Designing a minibinder for a mycobacterial N-acetyltransferase

A tryptophan projects from a helix of the target, an N-acetyltransferase domain-containing protein from Mycobacteriaceae, and a 73-residue minibinder gathers several side chains around its broad ring. No affinity measurements support what follows: structures and outcomes alike are computed.

Target sequence: MRRDMTMEVPQFAPKIPLVVRDLRPGDDLSFIADEPGLSSKAASERAVQRWLLGSNLPPPAVAIDPDGKVCFMAWMLTAKDNEVIRKRWGDQLPQLKPGEAIIEGPFTAESHRGLRVMHAYNAVLDAARDAGIRYVMGFIAEENVAQLKVAEYGGFVPYIKREHSWFLFRERVRFLPYDEATK

Starting binder sequence: SDDAFARLLKGRRFYLVQMNISDDFFERIEERAEEEGDDPDEILDAFDSNFTSLFGGLTPEEVEELVRAEDEQ

Structure prediction before any mutation:
């Protein structure tokens, strides 16, 4: 069970050795701390990570560098997490079917950008596949061209549009079928 | 809170994107980037920065508002 979480990825391996495991109490979270001098973008990205940590989700996966520093973190949510999703976020996220997983919040420490440390996440994907996950999903804002390009190059296809709107002076979230014919 | 979160996402549109789980995802990205003449590290930078998040479209000010609303609960 652990071998999927611990070994280096051979072909497009990170440029440094990494250990992949779940985040533990006591791990050094300075990589997502609010610090003086961060750009607005960096401060925002770190704040999202701290917010997710406070959201009562299962522990995220992390990658640890040779100095013992956390340099990559991401959540994977599955159907086992549906109650937490509903309690925390209501209908803002869909309820998951067996075999589905949502990735949330992949983040690499700024000091480790360009080192391909996110490749360590392959161990998490391998473990998920062995446990019966067949589909990996995520949300990408329509205006986020850079993330849409990552998704396209990696083999994600649009599945459903998520739309947040007002109906009869009440908020609602809709999950609409993607319709290529009406673009 | 639910109210603050829902309000900050108001009017935003997202794709829910899906792929079959595979062990060559990053390889495909890197190979496709090279084919298109893109720098693979620049493409992967978007993965490093809260990829596939409902929060990825929020401004820093909006994220700060979300965090403050949570502290008041």
């Amino acid at each position: 069970m652990r071998r999927d979480m611990t070994m280096e990825v051979p072909q497009f391996a990170p440029k440094i050795p990494l250990v992949v495991r779940d985040l533990r109490p006591g791990d050094d979270l300075s990589f997502i701390a609010d610090e003086p001098g961060l750009s607005s973008k960096a401060a925002s990205e770190r704040a999202v990570q701290r917010w997710l940590l406070g959201s009562n989700l299962p522990p995220p996966a992390v990658a640890i560098d040779p100095d013992g520093k956390v340099c990559f973190m991401a959540w994977m949510l599955t159907a086992k997490d549906n109650e937490v999703i509903r309690k925390r976020w209501g209908d803002q996220l869909p309820q998951l079917k067996p075999g589905e997983a949502i990735i949330e919040g992949p983040f690499t420490a700024e000091s480790h950008r360009g080192l391909r440390v996110m490749h360590a996440y392959n161990a998490v994907l391998d473990a998920a596949r062995d446990a019966g996950i067949r589909y990996v999903m995520g949300f990408i804002a329509e205006e986020n061209v850079a993330q849409l390009k990552v998704a396209e190059y990696g083999g994600f296809v649009p599945y459903i549009k998520r739309e947040h709107s007002w109906f009869l002076f009440r908020e609602r979230v809709r999950f609409l079928p993607y319709d290529e014919a009406t673009k | 809170s639910d109210d603050a979160f829902a309000r900050l996402l108001k009017g935003r549109r997202f794709y829910l994107v899906q792929m079959n789980i595979s062990d060559d995802f990053f390889e495909r990205i890197e190979e496709r980037a090279e084919e298109e003449g893109d720098d693979p590290d620049e493409i992967l930078d978007a993965f490093d920065s809260n990829f596939t998040s409902l929060f990825g479209g929020l401004t820093p000010e909006e994220v700060e508002e979300l965090v403050r609303a949570e502290d008041e609960q």

That tryptophan is the target's Trp51. Elsewhere, the binder's strand pairs with target strands, and its second and third helices lie against the surface around target Met118 and Tyr153. Every change is made in the binder, and each mutant is compared with the parent, the best design so far.

Mutant 1. According to the structural model, changing glutamine 18 to arginine and leucine 44 to phenylalanine increases binding. On the strand, Arg18 keeps the glutamine's contacts with target Tyr135, Met137 and Tyr159. In the third helix, Leu44 touches only target Met118, whereas Phe44 also reaches Arg116 and His119. The ring's broader coverage is a plausible source of the gain, though neither change is tested alone. This mutant becomes the parent.

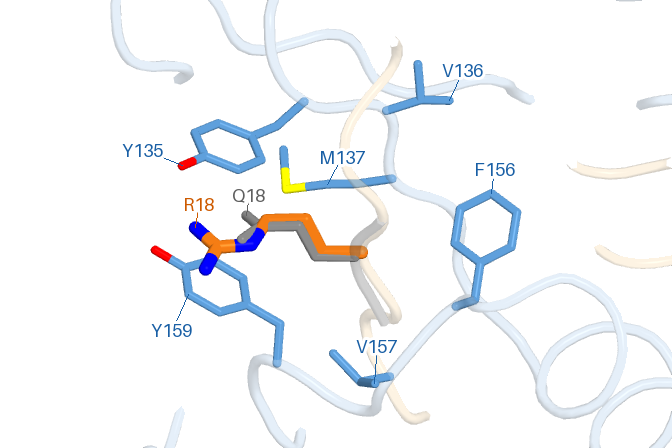
Glutamine 18 to arginine near target Tyr135, Met137 and Tyr159, with the old side chain gray, the new one orange and target residues blue. These views use one predicted model apiece and draw its polar contacts as dashes; the discussion ignores those that don't recur across predictions.

Mutant 2. The variant changing lysine 10 to tyrosine and valine 17 to methionine may well bind as tightly as the parent, the model suggests. Tyr10, in a loop, adds target Glu171 to the lysine's contact with His164. Met17 preserves the strand's backbone hydrogen bond to target Gly138 and extends to Leu148. The extra contacts bring no evident benefit, and the parent stays.

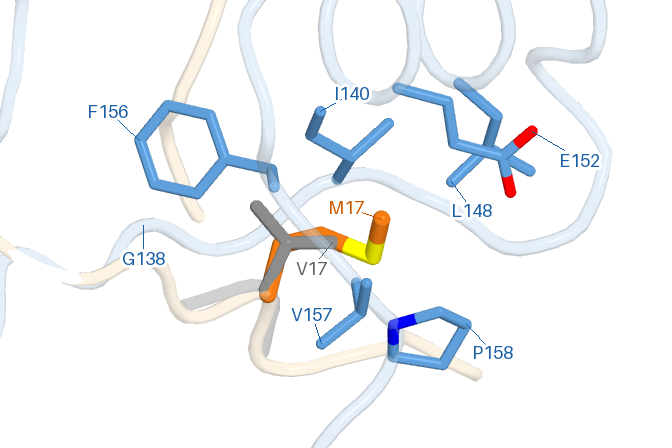
Valine 17 to methionine near target Ile140, Leu148 and Phe156.

Mutant 3. For phenylalanine 47 to methionine with asparagine 50 to glutamine, the predicted verdict is an improved binder. Met47, in the third helix, meets target Met118 and Val150 just as the ring does. In the following loop, Asn50 only grazes target Gln147, while the longer Gln50 rests against Glu45. Flexible methionine may fit its hydrophobic neighbors more comfortably, but the contacts explain little. Both changes pass into the new parent.

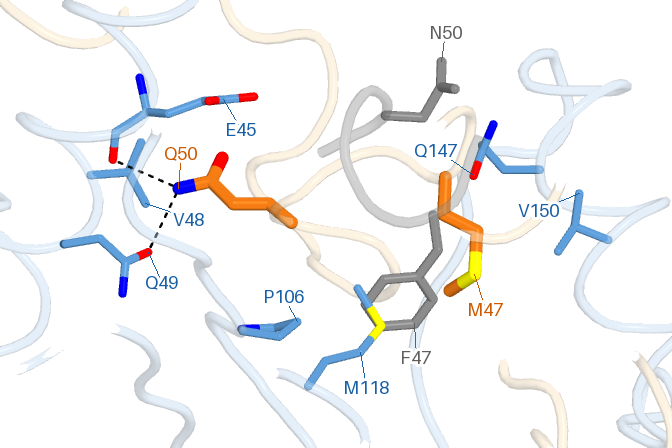
Phenylalanine 47 to methionine and asparagine 50 to glutamine near target Glu45, Met118, Gln147 and Val150, with the old binder laid onto the new pose.

Mutant 4. In the model, changing glutamate 30 to isoleucine and valine 63 to tyrosine decreases binding. Ile30, in the second helix, gives up a salt bridge to target Arg116 and touches Phe12. In the fourth helix, Val63 sits against target Ser44 and Val48; Tyr63 leaves Ser44, reaches Trp51 and hydrogen-bonds to Glu104. The ring may be too bulky here, although either change could be responsible. The parent is retained.

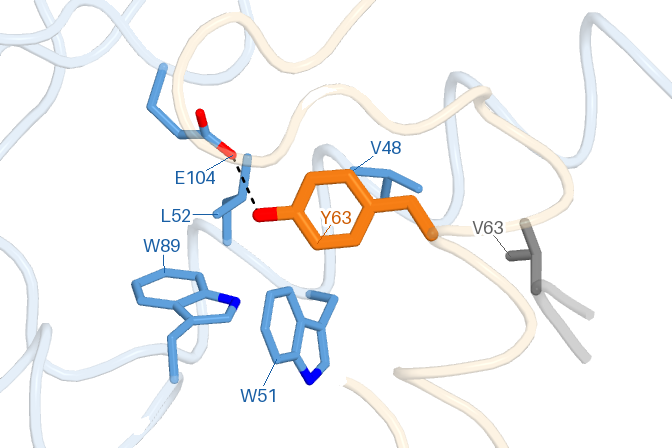
Valine 63 to tyrosine near target Val48, Trp51 and Glu104, with the old binder laid onto the new pose.

Mutant 5. With arginine 28 changed to lysine and glutamate 30 to aspartate, binding is expected to be about as tight as the parent's. Lys28, in the second helix, lies against target Gly154 as the arginine does. The shorter Asp30 touches target Phe12 and loses the bridge to Arg116. That bridge therefore looks dispensable, casting more suspicion on Tyr63 in mutant 4. Neither change is kept.

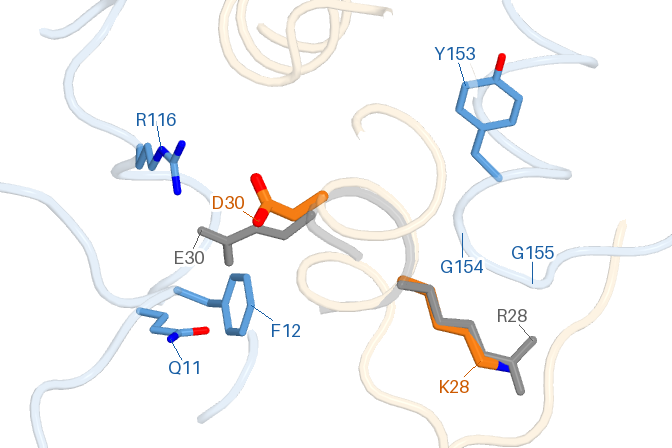
Arginine 28 to lysine and glutamate 30 to aspartate near target Phe12, Arg116 and Gly154.

Mutant 6. Phenylalanine 5 to tyrosine with arginine 13 to phenylalanine gives a severely impaired binder in the prediction. Tyr5, in the first helix, still touches target Trp51, Trp89 and Gln92. Just before the strand, Phe13 keeps a backbone hydrogen bond to target Glu142 but loses the salt bridge to it, and now also touches Lys161 and Glu163. A nonpolar ring among charges, or a hydroxyl among the tryptophans, could be costly. The parent stands.

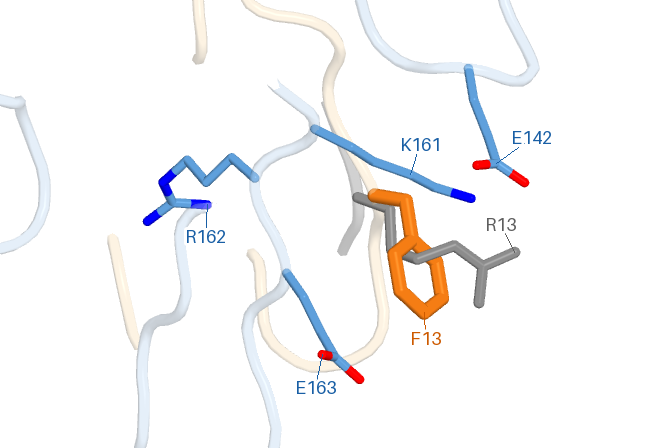
Arginine 13 to phenylalanine near target Glu142, Lys161 and Glu163.

Mutant 7. The model indicates that changing phenylalanine 14 to glutamate and phenylalanine 44 to tyrosine greatly decreases binding. On the strand, Phe14 nestles against target Phe139, Ile140, Ala141 and Arg162. Glu14 stays there, forming a salt bridge to Arg162 and a hydrogen bond to His164, but these may not repay the cost of shielding a charge from water beside hydrophobic groups. Tyr44 keeps target Arg116 and His119 and adds Met118, so it seems the less likely cause. Both changes are discarded.

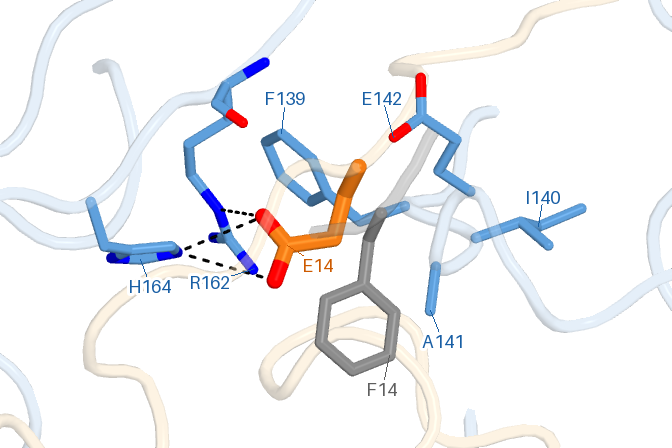
Phenylalanine 14 to glutamate near target Phe139, Ile140, Arg162 and His164.

Mutant 8. Changing lysine 10 to isoleucine and glutamate 70 to histidine yields a variant that may well match the parent in predicted affinity. Ile10 trades a salt bridge to target Glu171 for packing against His164 and Trp166. His70, in the fourth helix, stays on target Trp51 but loses the bridge to Arg88. The binder's Arg13 also loses its bridge to target Glu142, so that loss alone probably does not explain mutant 6. The parent is unchanged.

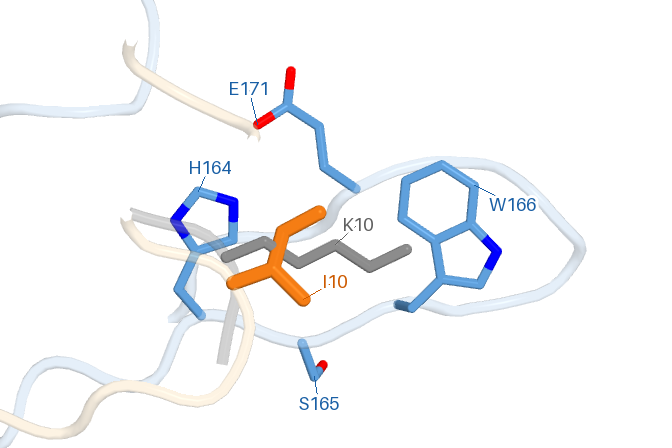
Lysine 10 to isoleucine near target His164, Trp166 and Glu171.

Mutant 9. For leucine 9 to phenylalanine with serine 53 to glutamate, the computed verdict is an impaired binder. Phe9, in the first helix, firms up a faint contact with target His164. In the loop after the third helix, Ser53 hydrogen-bonds to target Glu104 and pairs with the backbone of Phe139. Glu53 loses both bonds, meeting Ile140 and Asn144 instead. A long acidic side chain probably suits the neighborhood of Glu104 less than a small hydroxyl does. The parent remains.

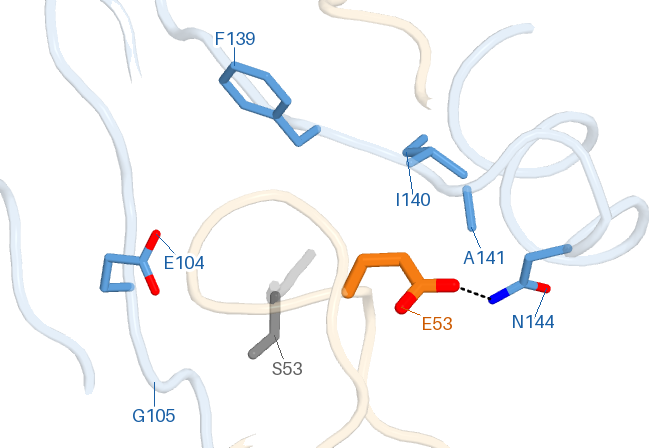
Serine 53 to glutamate near target Glu104, Phe139, Ile140 and Asn144.

Mutant 10. According to the model, changing phenylalanine 5 to leucine and aspartate 23 to arginine increases binding. Leu5 keeps target Trp89 but withdraws from Trp51 and Gln92. In the loop after the strand, Asp23 has no stable partner, whereas Arg23 forms a salt bridge with target Asp126. Putting a positive charge in place of a negative one near that acid is the likelier benefit, though the pairing leaves this unproven. This mutant becomes the parent.

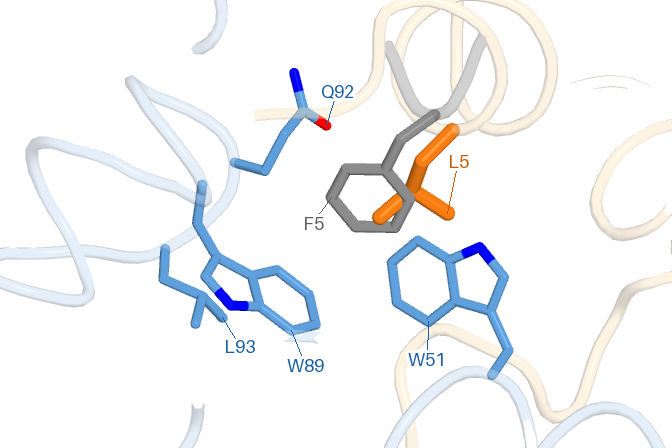
Phenylalanine 5 to leucine near target Trp51, Trp89 and Gln92.

Mutant 11. The variant changing phenylalanine 25 to tyrosine and arginine 32 to methionine is expected to bind less tightly than the parent. Both positions lie in the second helix. Tyr25 retains target Gly154 and Phe156, while Met32 stays on Tyr153 but cannot replace the salt bridge to Glu152. The binder's Asp48 and Gln50 also lose backbone hydrogen bonds to the target. The missing charge or the added hydroxyl may be responsible, and neither change is kept.

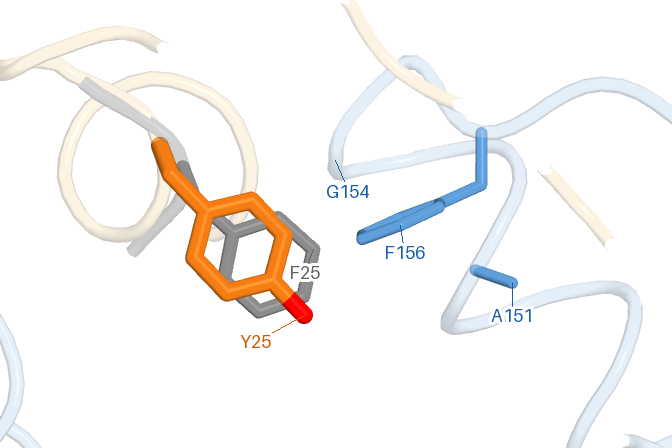
Phenylalanine 25 to tyrosine near target Ala151, Gly154 and Phe156.

Mutant 12. Arginine 12 to histidine with isoleucine 21 to aspartate gives an equivalent binder by prediction. Loop position 12 only brushes the target with either side chain. Just past the strand, Ile21 fits among target Leu125, Ala128, Ile133 and Val136 and pairs with the backbone of Arg134, but Asp21 makes no lasting contact. The binder's Asn20 and Ser22 pick up target Tyr135 and Leu125, perhaps compensating, yet the tolerance is surprising. The parent stays.

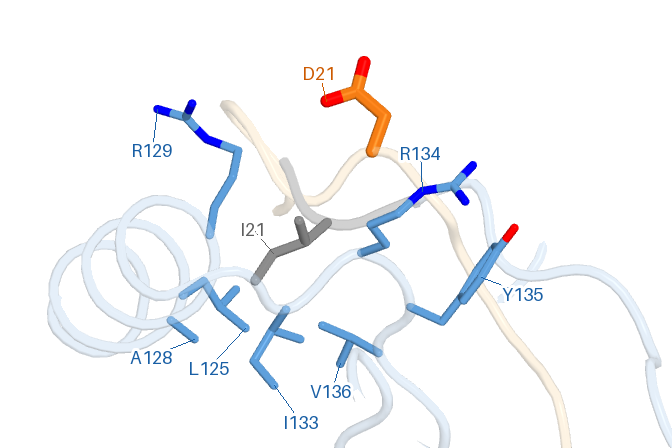
Isoleucine 21 to aspartate near target Leu125, Ala128, Ile133 and Val136.

Mutant 13. In the structural model, changing arginine 12 to tyrosine and glutamate 70 to serine sharply decreases binding. Tyr12, like the arginine, merely skims the target, here at Ala141, Glu143 and Arg162. Ser70 turns a slight contact with target Trp51 into a hydrogen bond. These contacts do not explain so large a decline. The parent is retained.

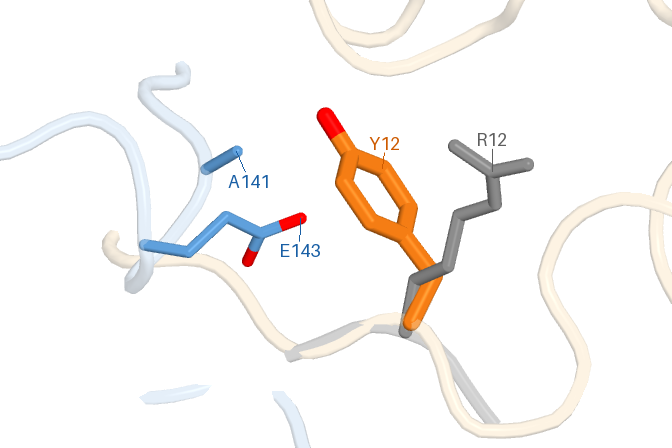
Arginine 12 to tyrosine near target Ala141 and Glu143.

Mutant 14. With glutamate 27 changed to arginine and glutamate 30 to glutamine, the binder may well hold the target as tightly as the parent does, judging by the model. Both second-helix positions stay against target Phe12, and Gln30 replaces the salt bridge to Arg116 with a hydrogen bond. As in mutant 5, that bridge appears optional. Neither change is carried forward.

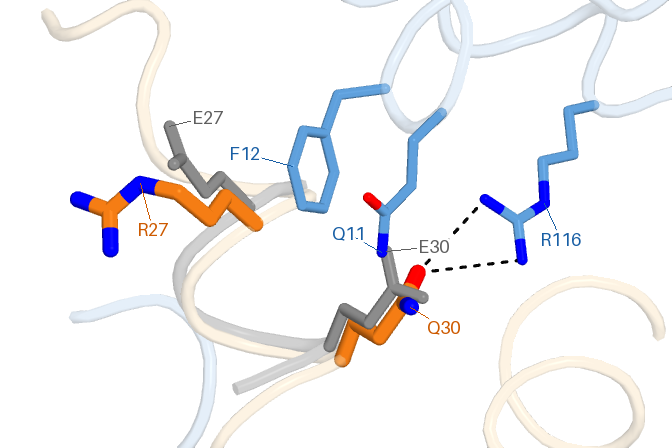
Glutamate 27 to arginine and glutamate 30 to glutamine near target Phe12 and Arg116.

Mutant 15. For isoleucine 21 to methionine with arginine 32 to serine, the predicted verdict is an impaired binder. Met21 keeps most of the isoleucine's contacts, exchanging target Ala128 for Tyr135. Ser32 hydrogen-bonds to the backbone of target Tyr153 but loses the bridge to Glu152. Mutant 11 shares that loss, and position 21 tolerates even aspartate, so removing Arg32 is the more probable cause. The parent stands.

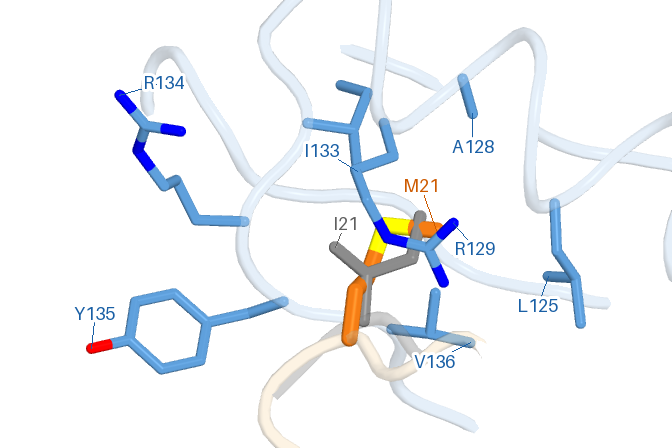
Isoleucine 21 to methionine near target Leu125, Ala128, Tyr135 and Val136.

The best design overall is mutant 10, which carries Leu5, Arg18, Arg23, Phe44, Met47 and Gln50. It is predicted to bind far better than the starting design, with a confidently modelled interface.

Final binder sequence: SDDALARLLKGRRFYLVRMNISRDFFERIEERAEEEGDDPDEIFDAMDSQFTSLFGGLTPEEVEELVRAEDEQ

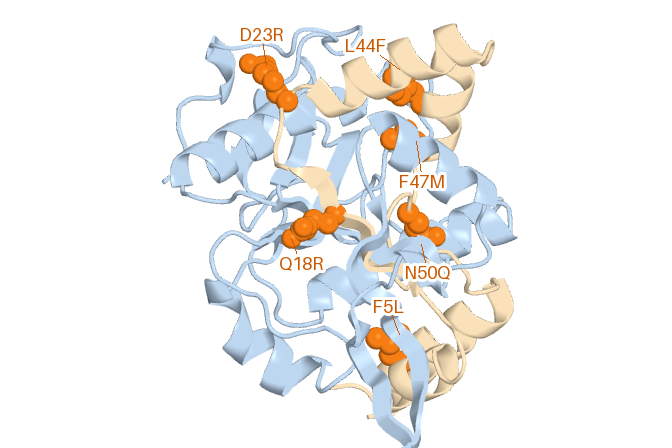
The final complex, with the target pale blue, the binder pale orange and side chains that differ from the start as orange spheres.

For this target, the predictions favor a strand at binder positions 14 to 19, hydrogen-bonded through its backbone to target residues 136 to 140 and 157 to 162, with hydrophobic side chains such as Phe14, Leu16 and Val17. They also favor a ring at 44 against target Arg116 and His119, methionine at 47 against Met118 and Val150, and arginines at 23 and 32 facing Asp126 and Glu152. Serine suits position 53 beside target Glu104, and compact hydrophobic residues suit positions 5 and 63. Positions 10, 21, 27, 28 and 30 appear more permissive.

Because the changes come in pairs, these preferences remain inferences. With that caution, the predictions argue against acids at 14 and 53, tyrosine at 5, 25 or 63, phenylalanine at 13, removing the charge at 32, and combining tyrosine at 12 with serine at 70.